The target is a PRC-barrel domain-containing protein from Archaea, possibly a single domain of it. Its binding site consists mostly of loops, where acidic side chains lie among hydrophobic ones, with arginines nearby.

Target sequence: MASFSSEIIGRDVVDLEGAMFGVVTDLRLTPTTGVLTHVLVQHTPEIDPERLPWSTRNGIVEVPVSEVDRIANFVHLRR

The binder is a nanobody (VHH), numbered sequentially along its chain, with this starting sequence: QLQLQESGPGLVKPSETLSLTCTVSGGSVSDSDYDWGWIRQPPGKGLEWIGHIDHSGRTKYNPSLENRVTISVDTSKNQFSLKLSSVTAADTAVYYCARRRYYRKKFLNAAYRGQGTLVTVSS

A model of the two together, with the target as the first chain:
């Protein structure tokens, strides 16, 4: 079980169909609790961020952790 | 597993309407995560996007064809269709039905395609 953010940052992210979505660039936590809230993902050029239900800033998509299905060799999104 | 199968006449006379149906299995045309559409490839040329329809029935068409194109869906049969009116020899092509995940920019680059069916426009 990975226990450090450095083991997740740089990991490829795939959508429900297994297609490349992006690469993890950072993680967001609530400062007071340390609870992970979002995975920050640099999306591939094929993604139109305006069609996503999640916020995007400078090509970085803020994926809520509730939208992550599992973390393995890839970060797998629920959709 | 998802399968898309094109069906319709392989020969259409000039000035008539080209009509194709795509039968979807292993998925639903009502799925809000996808757009459903049509692509064609004229002989010796690249792929050309014709248009697509989303789960709510909203359509978007290639501007070069939009006056002649209708795409519709039949949810009871899990099918969607293409009608292209007033055809000429320039409309001879292999026609593919396809599915795109809603957040992809381009239909041609991110679409799951059927096998394709040749439609020839000829007297």
């Amino acid at each position: 079980m990975a226990s450090f953010s450095s083991e997740i940052i740089g990991r490829d992210v795939v959508d429900l169909e297994g297609a490349m979505f992006g690469v993890v660039t950072d993680l967001r936590l609530t400062p007071t609790t340390g609870v992970l809230t979002h995975v920050l993902v640099q999306h591939t050029p094929e993604i139109d961020p305006e069609r996503l239900p999640w916020s995007t800033r400078n090509g970085i998509v803020e994926v809520p952790v509730s939208e992550v299905d599992r973390i393995a060799n890839f970060v797998h999104l629920r959709r | 597993q998802l399968q898309l199968q094109e069906s319709g006449p392989g020969l259409v006379k000039p000035s008539e309407t080209l009509s194709l149906t795509c039968t979807v299995s292993g998925g639903s045309v009502s799925d809000s995560d996808y757009d459903w559409g049509w692509i064609r490839q004229p002989p010796g040329k690249g792929l050309e996007w014709i248009g697509h329809i989303d789960h709510s029935g909203r359509t978007k068409y290639n501007p070069s064809l939009e006056n002649r194109v209708t795409i519709s869906v039949d949810t009871s049969k899990n099918q969607f269709s293409l009608k292209l009116s007033s055809v000429t020899a320039a409309d001879t092509a292999v026609y593919y039905c396809a599915r795109r995940r809603y957040y992809r920019k381009k239909f041609l680059n991110a679409a799951y395609r059927g096998q394709g069916t040749l439609v020839t426009v000829s007297s």

All structures and binding changes are computed predictions, not measurements. Each candidate is built on the baseline, the best design so far, and compared with it.

The first candidate carries R104G in CDR3, where Arg104 forms a salt bridge with target Asp15, hydrogen-bonds to the Met20 backbone and rests against Ile47. If we introduce this edit, what we see is looser predicted binding. Gly104 cannot be placed reliably; losing the side chain probably leaves the loop less supported.

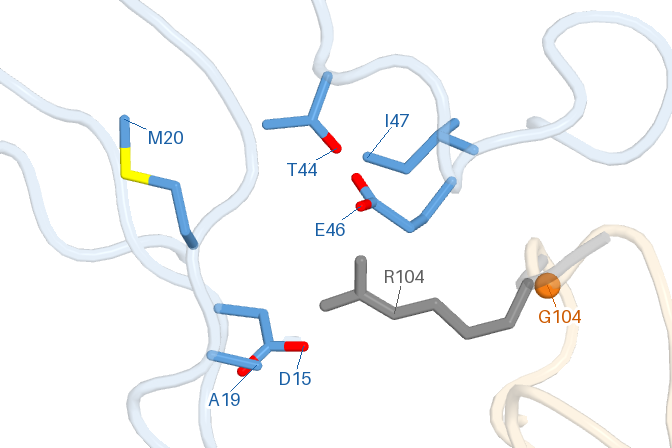
R104G near target Asp15, Met20 and Ile47, with the old side chain gray, the new residue orange and target residues blue. Each close-up shows one of several predicted models, with close polar atoms joined by dashes; the description keeps to bonds found in a majority of the models.

Y102A shortens a CDR3 tyrosine that lies against target Arg51 and Pro53. When binding is assessed, the candidate is predicted to bind far more strongly, and it becomes the baseline. Ala102 keeps a backbone hydrogen bond to Arg51, while binder Tyr103 trades packing with Asp15 for packing with Arg51. The removed ring may have hindered its neighbor's fit.

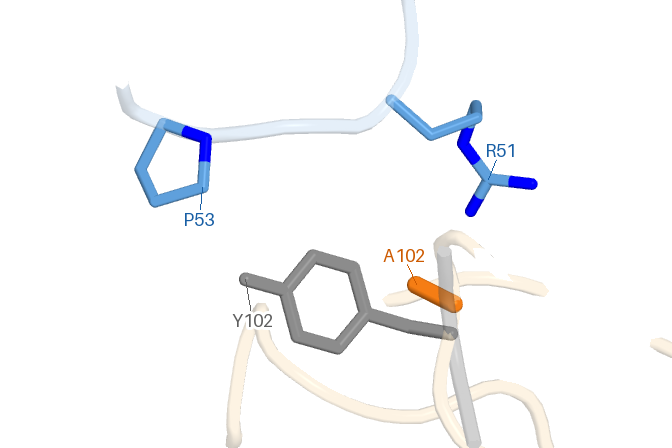
Y102A beside target Arg51 and Pro53.

R104G is next applied to this baseline, where Arg104 has the same partners. It seems unfavorable to predicted binding here too. Gly104 only grazes target Glu46, and a hydrogen bond gained between binder Tyr34 and target Glu17 apparently does not compensate.

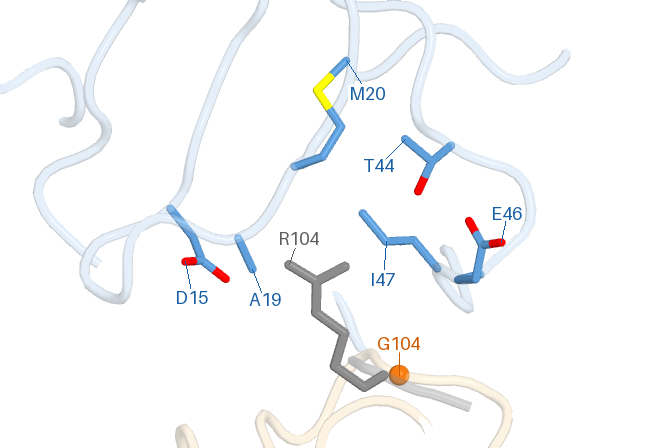
R104G with target Asp15, Glu46 and Ile47.

R104Q replaces that salt-bridging arginine with a neutral amide. With this edit, we see steady predicted binding. Gln104 brushes target Asp15, Glu46 and Ile47, while binder Tyr34 bonds to Glu17 and binder Tyr103 packs against Asp15. The charge at 104 thus appears dispensable.

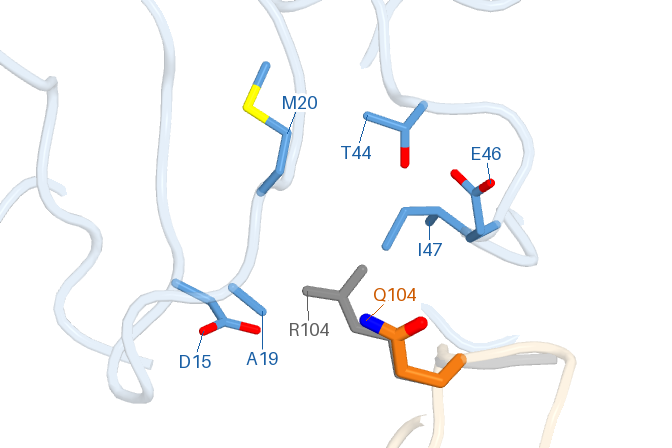
R104Q with target Asp15, Glu46 and Ile47.

K105E reverses the charge of a CDR3 lysine that bonds to the backbones of target Pro45 and Glu46 and lies along Glu46, Ile47 and Asp48. On assessment, the candidate is predicted to bind far less strongly than the baseline. Glu105 has no dependable placement, plausibly because this acidic loop repels it.

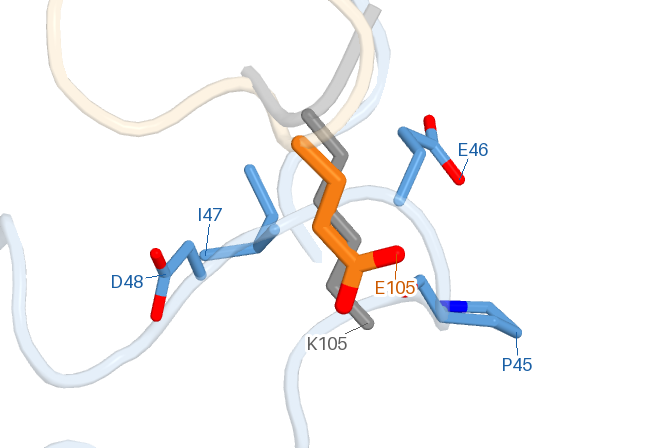
K105E beside target Pro45 through Asp48.

D54Y+K105I changes the same lysine along with Asp54 in CDR2, which only just reaches target Arg51. The pair seems unfavorable to modelled binding. Tyr54 packs against Arg51, and Ile105 keeps the loop packing and the Glu46 backbone bond but loses the bond to Pro45. That loss may matter, although neither edit is tested alone.

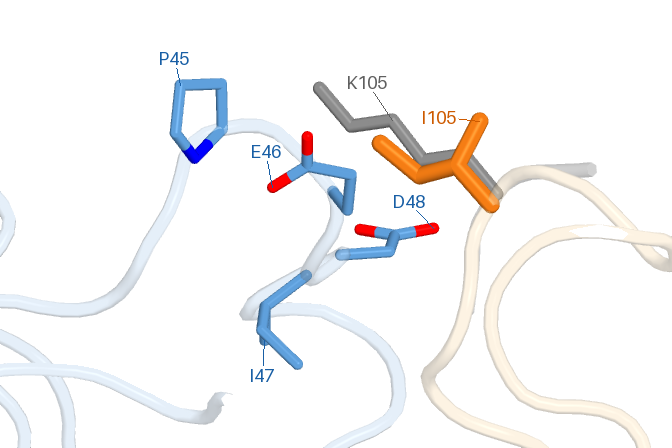
K105I beside target Pro45 through Asp48.

R101Y+R104H replaces both CDR3 arginines that form salt bridges with target Asp15; Arg101 also contacts target Glu17 and Arg79. If we introduce both, we see looser computed binding. Tyr101 lies against Asp15, Glu17 and Arg79, and His104 hydrogen-bonds to Asp15. Binder Tyr103 gains a bond to the Arg79 backbone, while binder Ala102 loses its bond to Arg51. Removing both salt bridges together may be the cost.

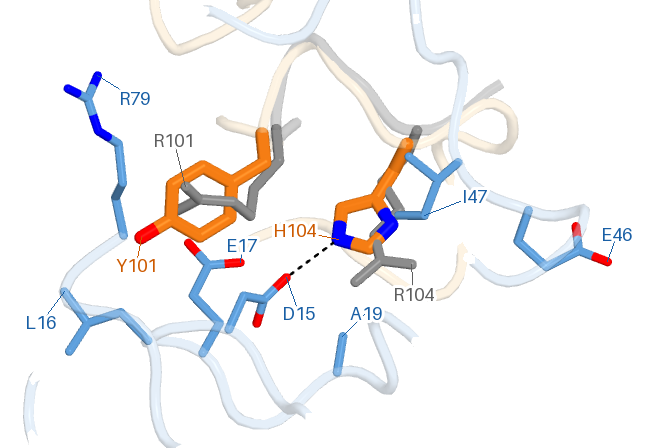
R101Y+R104H with target Asp15, Glu17, Ile47 and Arg79.

R104F puts an aromatic ring in place of the arginine that reaches target Asp15, Met20 and Ile47. Assessed against the target, the candidate is expected to bind about as strongly as the baseline, which stands. Phe104 rests on target Glu46 and Ile47, and binder Tyr34 and Arg101 add contacts to Glu17 and Asp15, respectively. Taken with glutamine and glycine, this suggests that size matters more than charge here.

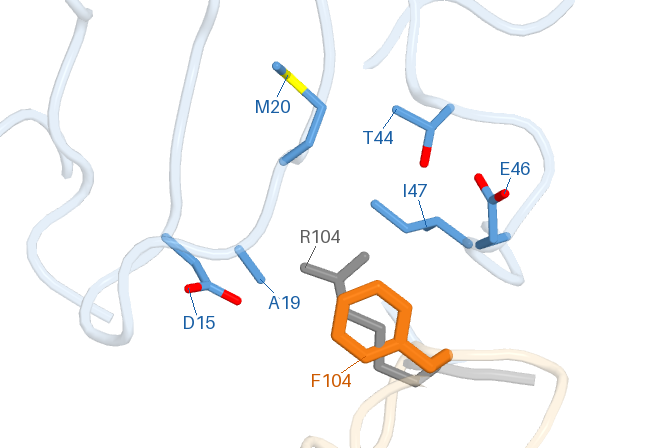
R104F with target Asp15, Glu46 and Ile47.

R101F+A102Q removes Arg101's salt bridge with target Asp15 and enlarges the alanine whose backbone bonds to target Arg51. The combination seems highly unfavorable to predicted binding. Neither new residue is positioned with confidence. Bulk at 102 may again interfere, but the two effects cannot be separated.

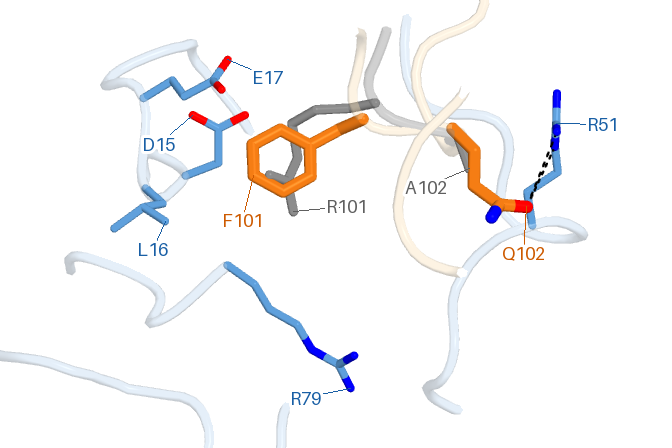
R101F+A102Q with target Asp15, Glu17, Arg51 and Arg79.

R99Y replaces a CDR3 arginine that forms a salt bridge with target Glu17. With this edit, we see little change in predicted binding, and the baseline stays. Tyr99 hardly reaches Glu17, but binder Tyr34 and Tyr112 gain contacts with it, perhaps offsetting the loss.

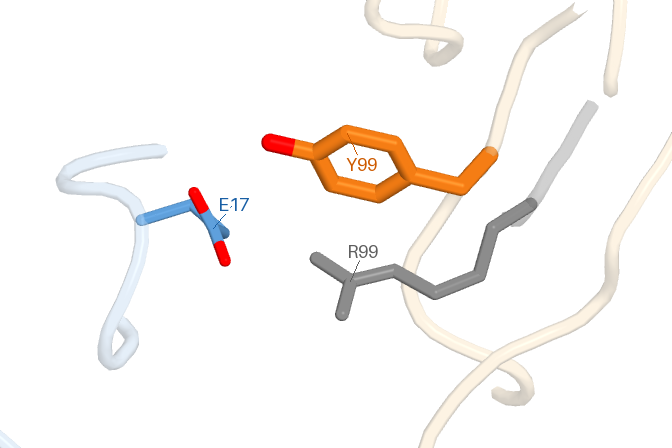
R99Y beside target Glu17.

R101L+A111K changes Arg101, which touches target Asp15, Glu17 and Arg79, and Ala111, a CDR3 residue with no consistent target contact. When assessed, the candidate is predicted to bind more strongly, and both edits are carried forward. Leu101 packs against Asp15 and Glu17, while Lys111 lies against Glu17 and bonds to its backbone. Binder Tyr103 exchanges its hydrogen bond to Asp15 for contacts with Arg79, and binder Arg104 adds a bond to the target Ala19 backbone. This wider grip may explain the gain, which cannot be assigned to either edit alone.

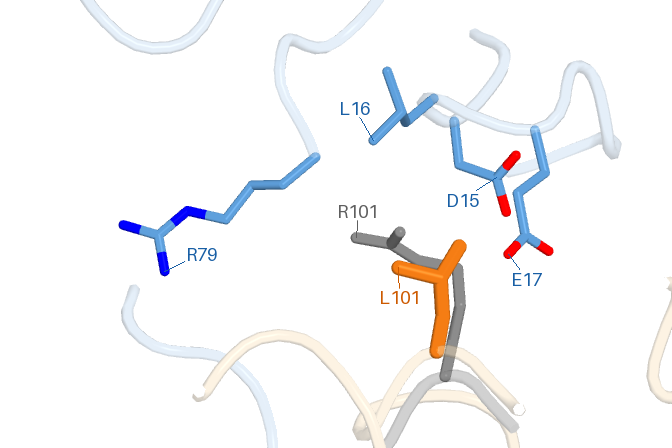
R101L with target Asp15, Glu17 and Arg79.

R99Y again removes the salt bridge to target Glu17. Placed in the new baseline, it seems unfavorable to predicted binding. Tyr99 still only skims Glu17, and this time no other contacts are gained, so the value of Arg99 probably depends on its surroundings.

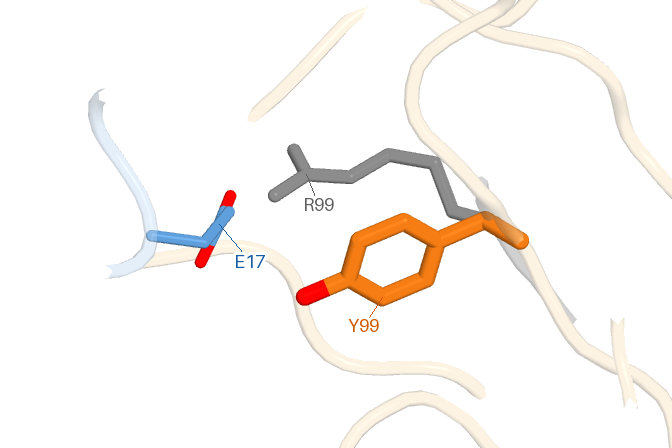
R99Y beside target Glu17.

D35P alters the CDR1 aspartate that forms a salt bridge with target Arg51. If we introduce it, we see much looser modelled binding. The position of Pro35 is uncertain. Proline removes the charge pairing and may also distort the nanobody's backbone.

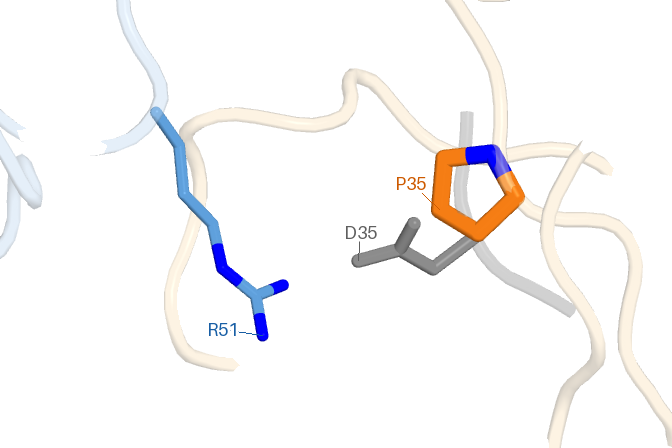
D35P beside target Arg51.

D54Y+L101D changes Asp54, in marginal contact with target Arg51, and Leu101, which lies against target Asp15 and Glu17. On assessment, the candidate is predicted to bind far less strongly than the baseline. Neither residue can be located reliably. Repulsion between Asp101 and the target's acids is a likely cause, though Tyr54 may contribute.

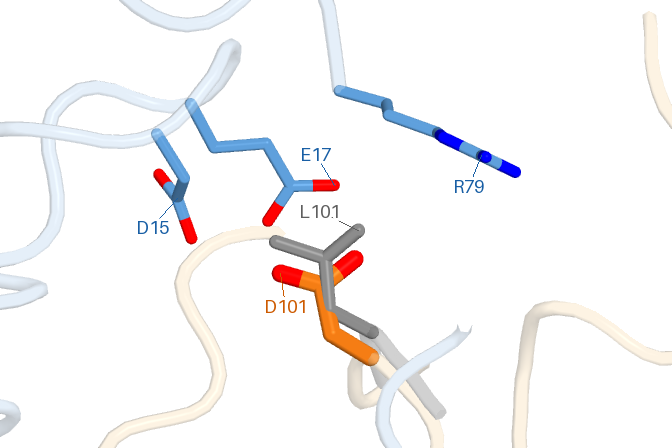
L101D with target Asp15, Glu17 and Arg79.

R104S+K105R changes Arg104, which holds target Asp15, Ala19, Met20 and Ile47, and Lys105, which follows the target loop from Pro45 to Asp48. Together they seem strongly unfavorable to computed binding. Ser104 retains only a glancing contact with Glu46, whereas Arg105 keeps the lysine's contacts and adds a bond to the Ile47 backbone and a salt bridge with Asp48. The small serine is the likelier cause.

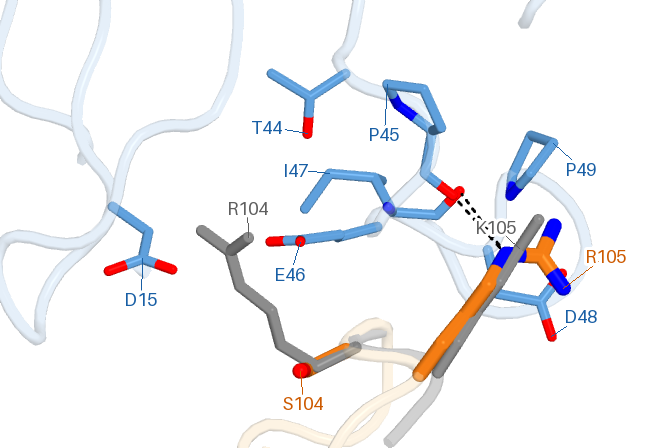
R104S+K105R with target Asp15 and Pro45 through Asp48.

K105R alone changes the lysine on that loop and leaves Arg104 in place. Here we see steady predicted binding, and the edit is not kept. Arg105 again bonds to the target Ile47 backbone, without evident benefit. This points to serine as the source of the preceding loss.

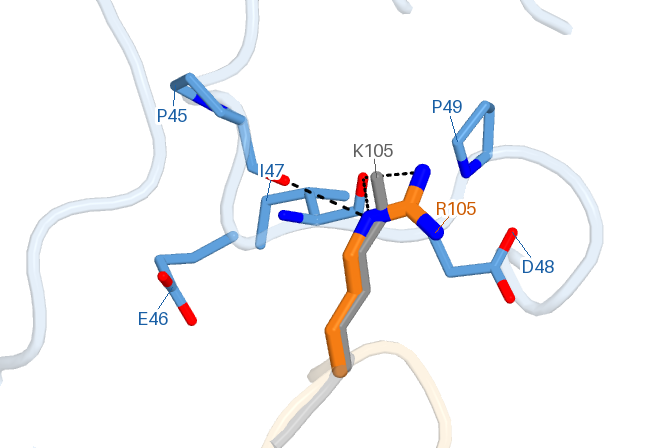
K105R beside target Pro45 through Pro49.

K111R replaces the lysine that lies against target Glu17 and bonds to its backbone. When assessed, the candidate is expected to bind about as strongly as the baseline, so lysine stays. Arg111 makes the same contacts, suggesting that either long, basic side chain serves.

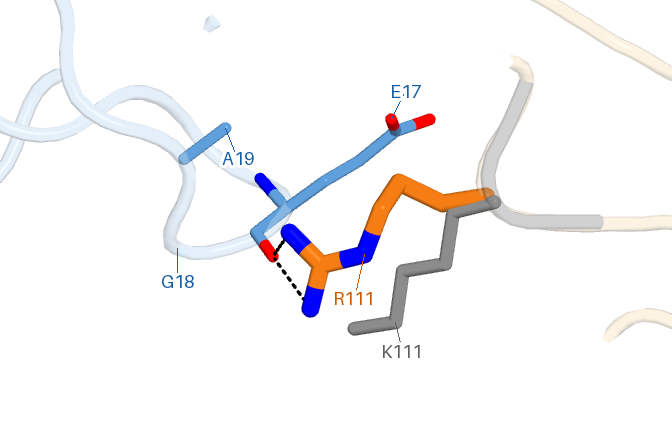
K111R with target Glu17, Gly18 and Ala19.

K106S shortens a CDR3 lysine that has no persistent contact with the target. It seems favorable to predicted binding and is carried forward. Ser106 makes no lasting contact either, so the contacts do not explain the gain.

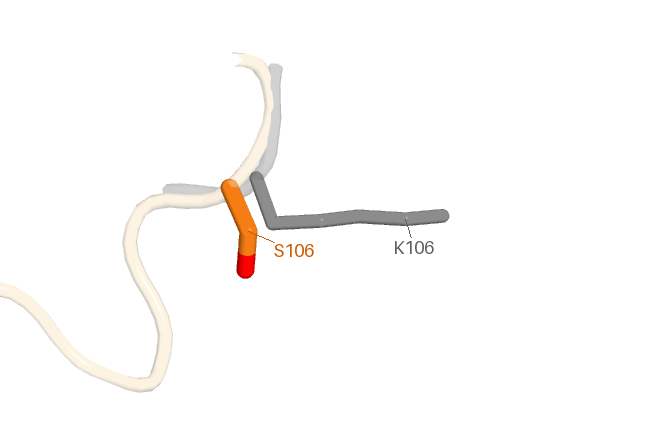
K106S, with no target residue near enough to draw.

The best design overall is R101L+Y102A+K106S+A111K. It is predicted to bind far better than the start, with moderate confidence in its modelled interface.

Final sequence: QLQLQESGPGLVKPSETLSLTCTVSGGSVSDSDYDWGWIRQPPGKGLEWIGHIDHSGRTKYNPSLENRVTISVDTSKNQFSLKLSSVTAADTAVYYCARRLAYRKSFLNAKYRGQGTLVTVSS

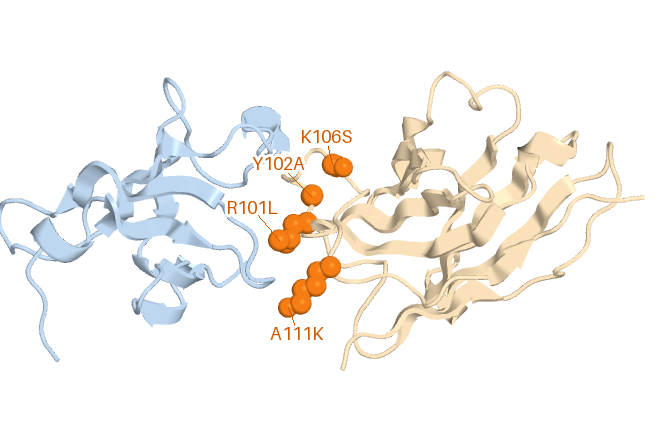
The final complex, with the target pale blue, the binder pale orange and side chains that differ from the start as orange spheres.

For this target, the predictions favor a CDR3 that spans the acidic loops with long, often basic side chains. Binder Tyr103, never varied, sits among target Phe21, Ile47, Arg51, Leu52 and Arg79. Binder position 104 favors a sizable residue: arginine, or glutamine or phenylalanine in the background where they are tried. Lysine or arginine at 105 suits the target loop from Pro45 to Asp48. Around target Glu17, the favored binder arrangement is Arg99 with Leu101 and a basic residue at 111. Alanine is preferred over tyrosine at 102, and serine over lysine at 106, while Asp35 in CDR1 supplies an acidic partner for target Arg51. The predictions disfavor very small residues at 104, proline at 35, and negative charge at 105 and probably at 101.